# Side-chain requirements of a minibinder against an actinomycete ATPase

A binder that covers a chemically mixed surface has to shield its nonpolar groups from water while accommodating the charged and polar groups beside them. The site studied here, on an ATPase from Actinomycetes, posed this problem across a helix bearing acidic, polar and hydrophobic residues and a neighbouring, largely nonpolar stretch of strands and loops.

The target, possibly a single domain of the protein, had the sequence: MTTTGFDYVITRTLEAPVEQVWAAWTRADRYAQWANAEEVVLDVRPGGAWSSVMVIPGGTRVPLSGRYTEVVENKRLVIGMNVPGREELAIMTLDLAADGDQTRITLSQTLGSVEERDQSEFGSNMLLDGLTAFLSAA

The starting design, a helical minibinder of 81 residues, had the sequence: SLTLEEKEKEARRILEEGLKKGDKKEFKERIMKFIDENGKTKEEKRELYLLFAVQLILNGGTFGPFAYEVFQEVHEEIERQ

Co-folded model of the target and the binder:
Amino acid sequence: MTTTGFDYVITRTLEAPVEQVWAAWTRADRYAQWANAEEVVLDVRPGGAWSSVMVIPGGTRVPLSGRYTEVVENKRLVIGMNVPGREELAIMTLDLAADGDQTRITLSQTLGSVEERDQSEFGSNMLLDGLTAFLSAA
Amino acid sequence: SLTLEEKEKEARRILEEGLKKGDKKEFKERIMKFIDENGKTKEEKRELYLLFAVQLILNGGTFGPFAYEVFQEVHEEIERQ
Repeated sequence: MTTTGFDYVITRTLEAPVEQVWAAWTRADRYAQWANAEEVVLDVRPGGAWSSVMVIPGGTRVPLSGRYTEVVENKRLVIGMNVPGREELAIMTLDLAADGDQTRITLSQTLGSVEERDQSEFGSNMLLDGLTAFLSAA
Repeated sequence: SLTLEEKEKEARRILEEGLKKGDKKEFKERIMKFIDENGKTKEEKRELYLLFAVQLILNGGTFGPFAYEVFQEVHEEIERQ
């Protein structure tokens, strides 16, 4: 461990096989359905770029982009996001483990302050709530 | 008046508290209170609305259904003014 910062880790059991959870994060047509995103482009490989456009209520469009740093099919996805005003990517780590017909997902980040850590953890719980709902309706 | 950085910090605090509590009406009211106190014109209020949306995205999230509904109501209220 060489990271200096403030960590959070969220673990959940998702009611879907690991291949479906992986597809929800790595196929553009699936990602678009639950992430409220348009123009989704995902080059899912180490160093591959991703981009999307988030549409805010009222119609304003916010482009998002980044790069993947690690990709291990059905097991691990490390997602970097470009943050305006920063040179460093914001890194989110997803680890997946099959559990029969279900998937254990572990989402983690390291942030530069307690405030950022707490805010990001809360936001990531909301993100996972949306993913859980999406997978349950499938 | 608040600087941009101070507005961003307060918006993040309002977002964190509102998302944690899960009360749609209260969350909307807190966002509108901030916007009405810090924006005089409709254009300024639209700019503050976007500030909240960007802070949500940058600090941990996509718009899930709860946040989307709250922001939709805020947007509609600003446009009704």

All structures and effects on binding were computed by a structure prediction model, and are presumably reasonable estimates rather than measurements. Each variant was compared with the parent sequence, meaning the best design up to that point. Target residues are labelled as such, and all others belong to the binder.

## 1. K20→V

K20→V was predicted to have no effect on binding. In the first helix, K20 lay against target F122, and valine kept that contact, while R12 gained a backbone hydrogen bond to target Q119. The lysine probably contributed through its hydrocarbon portion more than its charge. The parent sequence was retained.

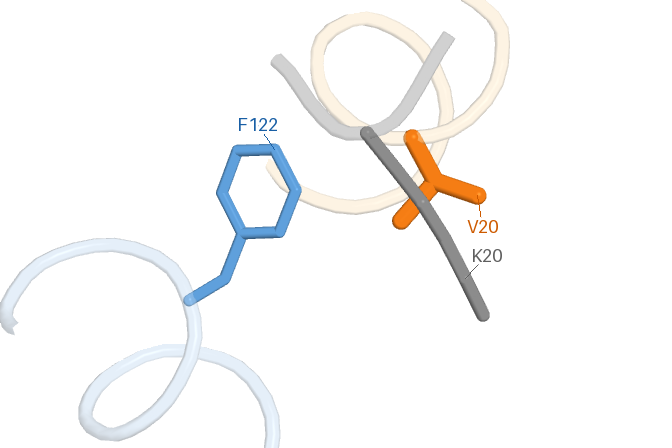
K20→V beside target F122, with the old side chain in gray, the new one in orange and the target in blue. Throughout, dashed lines are the polar contacts of just the one model drawn; the text counts only contacts that most of the models share.

## 2. R12→L

The interface after R12→L was plausibly as stable as before in the model. R12, also in the first helix, only grazed target Q119, whereas leucine rested against it. Closer contact with this polar side chain apparently offered little, and R12 was kept.

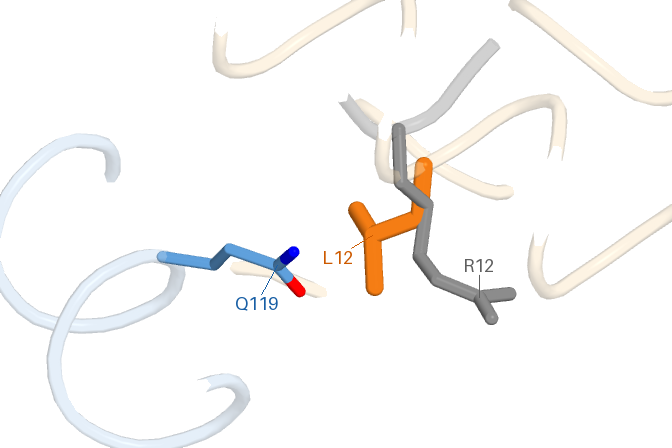
R12→L shown with target Q119.

## 3. E16→Y

Relative to the parent sequence, E16→Y was predicted to favor complex formation strongly. The glutamate, in the first helix, had touched target Q119 while holding its negative charge close to that of target D118. Tyrosine packed against both and also reached target F122. Relief of repulsion and the broad face of an aromatic ring could each have contributed, although this variant did not separate them. Y16 entered the parent sequence.

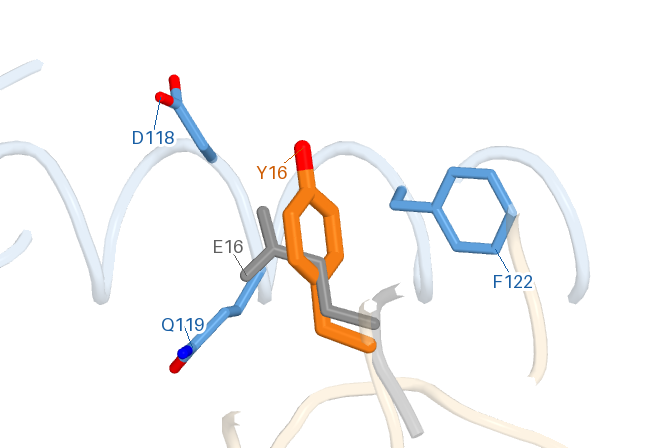
E16→Y shown with target D118, Q119 and F122.

## 4. K9→R

Carrying K9→R, the design was expected to bind no differently from the parent sequence. Both basic side chains, early in the first helix, made only marginal contact with target E115. A hydrogen bond appeared between R12 and target Q119 without evident benefit, and the mutation was not kept.

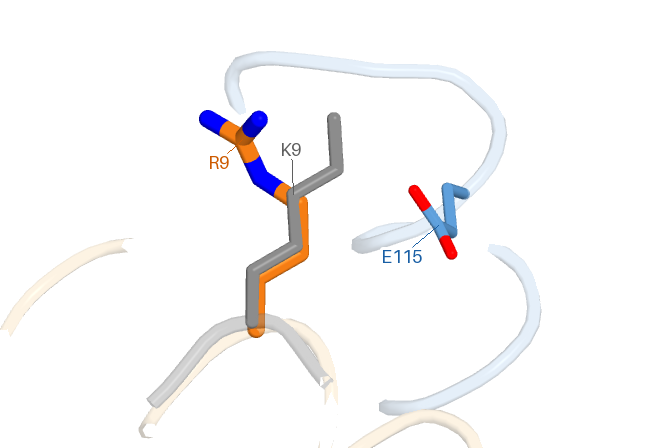
K9→R shown with target E115.

## 5. Y68→E

Y68→E left predicted binding essentially unchanged. The tyrosine in the fourth helix lay against P57 in a target loop, which glutamate scarcely reached. Aromatic rings often pair well with proline, but this one seemed dispensable, perhaps because F63 and F71 also met target P57. Y68 remained in the parent sequence.

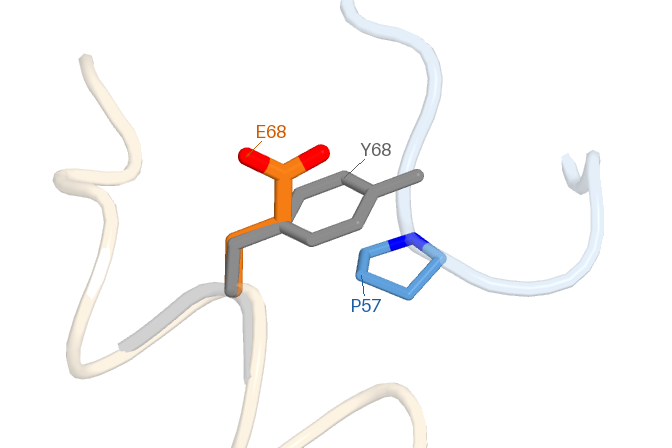
Y68→E shown with target P57.

## 6. L58→E

After L58→E, the modelled interface was plausibly less stable. L58, in the third helix, had packed against target M81, while glutamate merely brushed target M81, V83 and P84. These nonpolar side chains offer a carboxylate nothing to replace the water it loses, which probably accounted for the penalty. Leucine was retained.

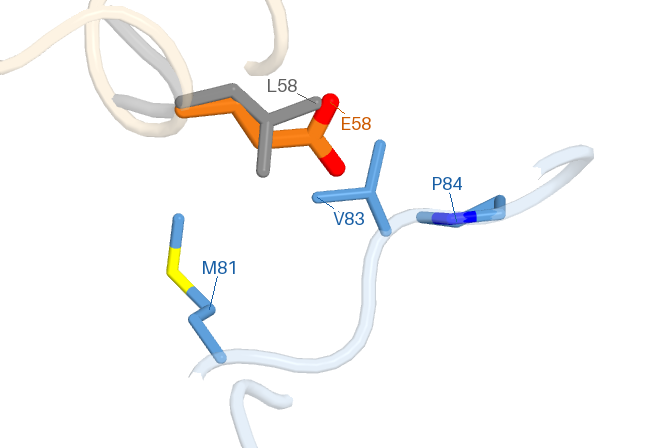
L58→E shown with target M81, V83 and P84.

## 7. K20→W

Compared with the parent sequence, K20→W appeared in the prediction to disfavor complex formation strongly. Tryptophan still contacted target F122, as lysine had, but L58 lost its contact with target M81. Since valine had been tolerated here, the bulky indole may have disturbed the seating of the binder, although the contacts alone hardly explained so large a loss. The mutation was discarded.

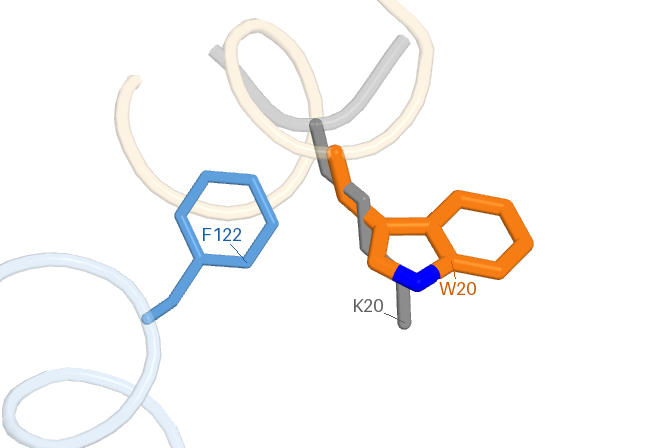
K20→W shown with target F122.

## 8. G60→A

With G60→A, the design was predicted to be a much stronger binder than the parent sequence. Glycine, near the end of the third helix, made only glancing contact with target G123, S124 and L127. Alanine settled against target G123 and M126. A glycine leaves a shallow hollow on a helix surface, and the added methyl group plausibly filled the one at target G123. Replacing the binder's own flexible glycine may also have steadied its helix. A60 was carried forward.

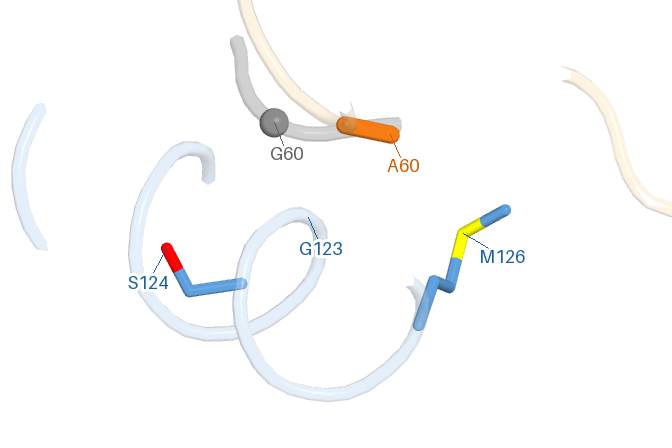
G60→A shown with target G123, S124 and M126.

## 9. N59→M

N59→M improved predicted binding. The asparagine, in the third helix, had skirted target Q119, S120, G123 and S124, whereas methionine packed against target Q119. Contacts also formed between R13 and target E115, T62 and target M126, and Q72 and target P57. A longer, flexible, nonpolar side chain may have fitted better than an amide with no clear hydrogen-bonding partner. M59 joined Y16 and A60 in the parent sequence.

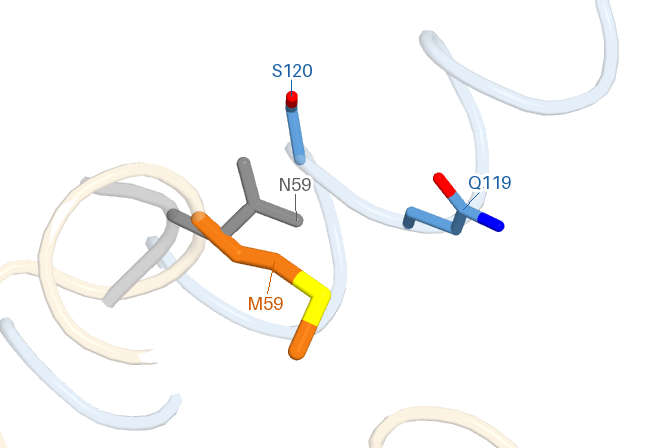
N59→M shown with target Q119 and S120.

## 10. R13→K

The computed interface after R13→K was about as stable as before. R13, in the first helix, lay against target E115 and formed a salt bridge with it, while lysine only approached target E115 and Q119. The bridge therefore seemed to add little, as is common for ion pairs that compete with water. R13 was retained.

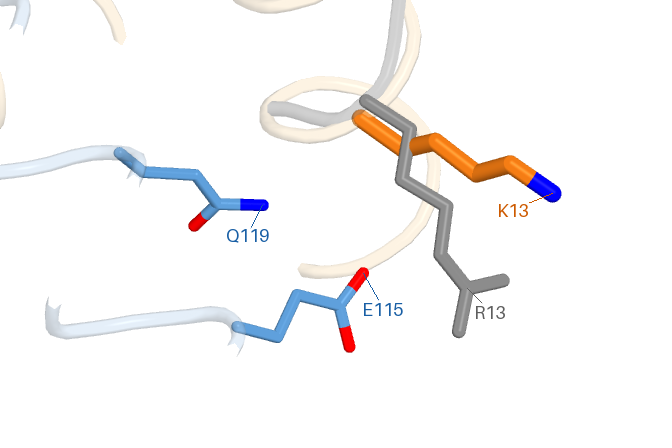
R13→K shown with target E115 and Q119.

## 11. A60→S

Relative to the parent sequence, A60→S seemed to leave predicted complex formation unaffected. Serine preserved alanine's contacts with target G123 and M126, although Q72 lost touch with target P57. The position apparently had room for a hydroxyl group on a small side chain. Alanine stayed in place.

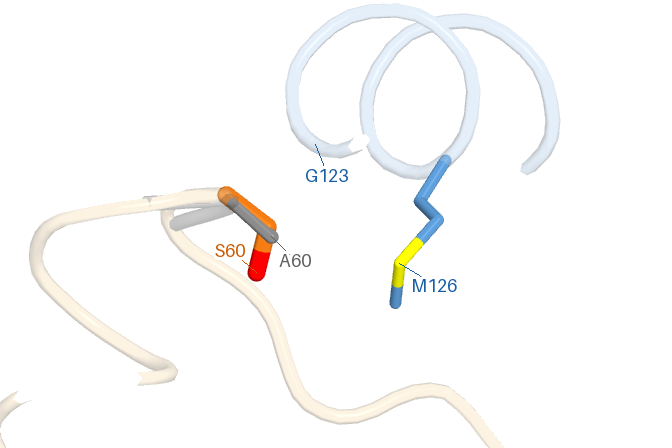
A60→S shown with target G123 and M126.

## 12. H75→T

Bearing H75→T, the design was expected to bind much like the parent sequence. H75, in the fourth helix, rested on target G58, and the shorter threonine made only slight contact with target P57 and G58. This loop contact appeared to matter little, and the mutation was not adopted.

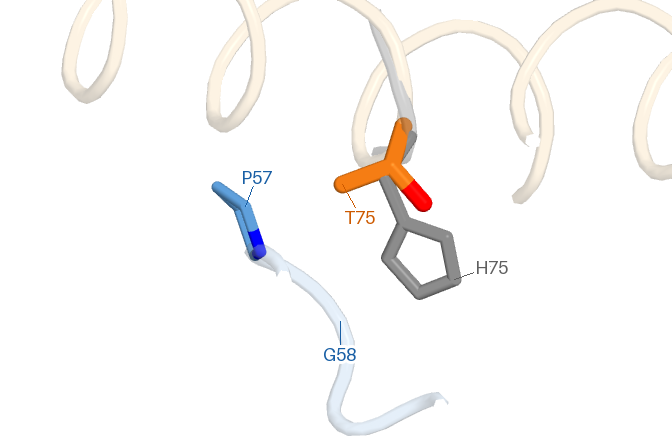
H75→T shown with target P57 and G58.

## 13. L19→Y

L19→Y greatly weakened predicted binding. From the first helix, both side chains contacted target F122 and M126. With tyrosine, however, A60 and T62 no longer packed against target M126, nor R13 against target E115, although T62 gained a hydrogen bond to the backbone of target A35. The larger, partly polar ring may have crowded a space suited to leucine and shifted the binder on the target helix. L19 was kept.

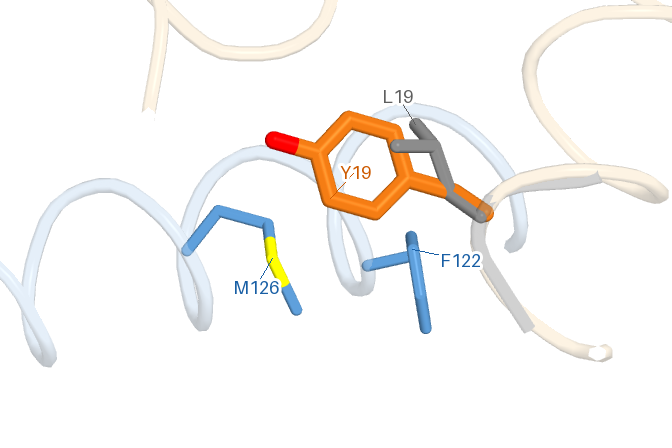
L19→Y shown with target F122 and M126.

## 14. A60→T

Following A60→T, the modelled interface was plausibly just as stable. Threonine kept alanine's contact with target G123 but not that with target M126. Packing was also lost between L58 and target M81 and between T62 and target M126, while T62 gained a hydrogen bond to the backbone of target A35 and H75 reached target P57.

Alanine, serine and threonine all packed against target G123, suggesting that this contact underlay their advantage over glycine. The neutral outcome also cautioned against attributing the penalties of K20→W and L19→Y solely to lost contacts, since several of the same ones disappeared here. The parent sequence kept A60.

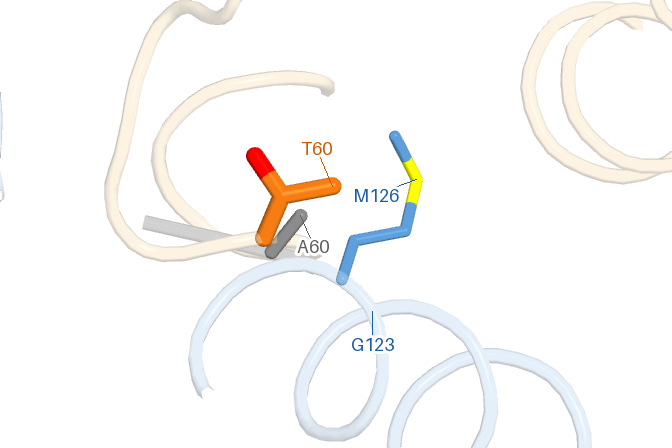
A60→T shown with target G123 and M126.

## 15. H75→A

Against the parent sequence, H75→A was computed to leave complex formation unaffected. Alanine gave up the histidine's contact with target G58 and only skimmed target P57, while R12 gained packing against target Q119 and L58 against target V83. As with threonine, the result suggested that position 75 did not need a large side chain. The mutation was not carried forward.

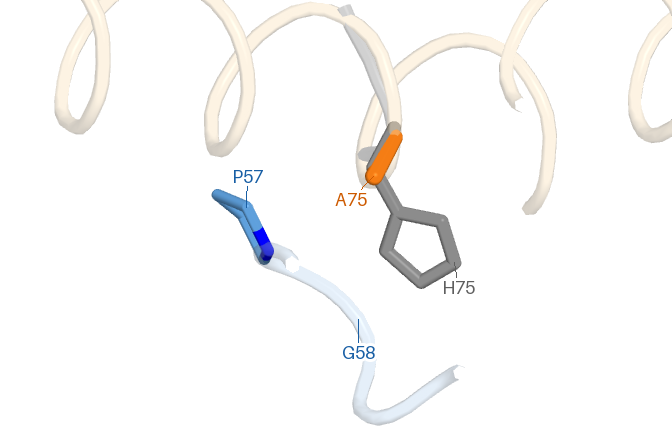
H75→A shown with target P57 and G58.

## 16. Y68→F

Carrying Y68→F, the binder was predicted to be neither stronger nor weaker than the parent sequence. Phenylalanine lay against target P57 as tyrosine had. The hydroxyl group thus appeared unnecessary, in keeping with the earlier tolerance of glutamate, and the parent sequence was left unchanged.

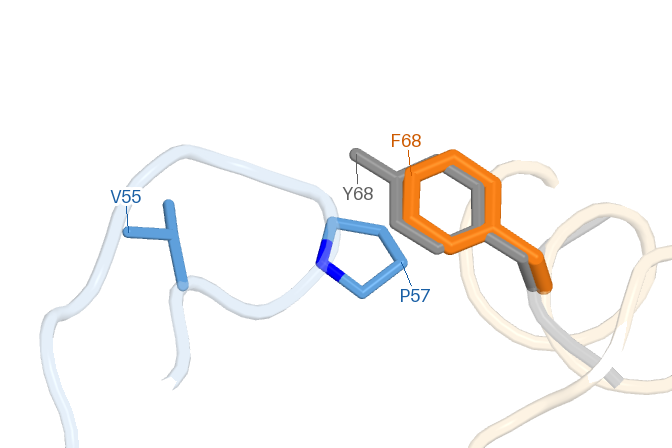
Y68→F shown with target V55 and P57.

## The resulting design and the preferences of the site

The best design overall carried E16→Y + N59→M + G60→A and was predicted to bind far better than the starting design, with an interface that was modelled confidently.

Its sequence was: SLTLEEKEKEARRILYEGLKKGDKKEFKERIMKFIDENGKTKEEKRELYLLFAVQLILMAGTFGPFAYEVFQEVHEEIERQ

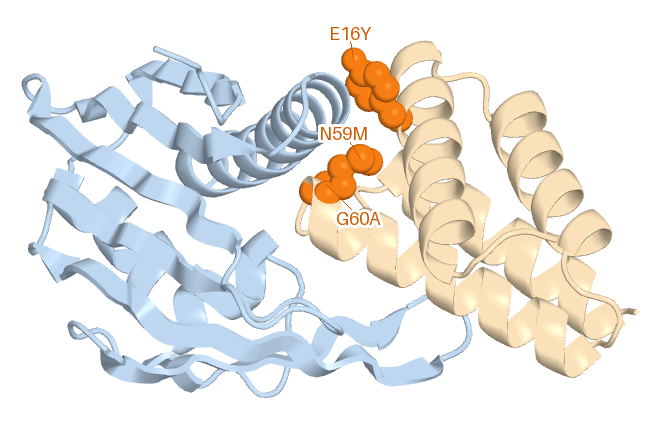
The final complex, with the target in pale blue, the binder in pale orange and the side chains introduced by E16→Y + N59→M + G60→A as orange spheres.

The predictions chiefly favored close, largely nonpolar packing along the target helix. They preferred an uncharged aromatic residue, tyrosine, at binder position 16 against target D118, Q119 and F122, and methionine at position 59 against target Q119. Opposite target G123, position 60 was best served by a small side chain, with alanine, serine and threonine comparable. Leucine was the better of the residues tried both at position 19, against target F122 and M126, and at position 58, against target M81.

Positions 9, 12, 13, 68 and 75 tolerated the mutations tested, and gaining or losing polar contacts there made little predicted difference. Y49, A53, I57 and F63 covered the target's nonpolar strands and adjoining loop but were never varied, so their requirements remained open. The predictions favored avoiding an acidic residue at position 16 or 58, glycine at 60, asparagine at 59, and bulky rings such as tyrosine at 19 or tryptophan at 20.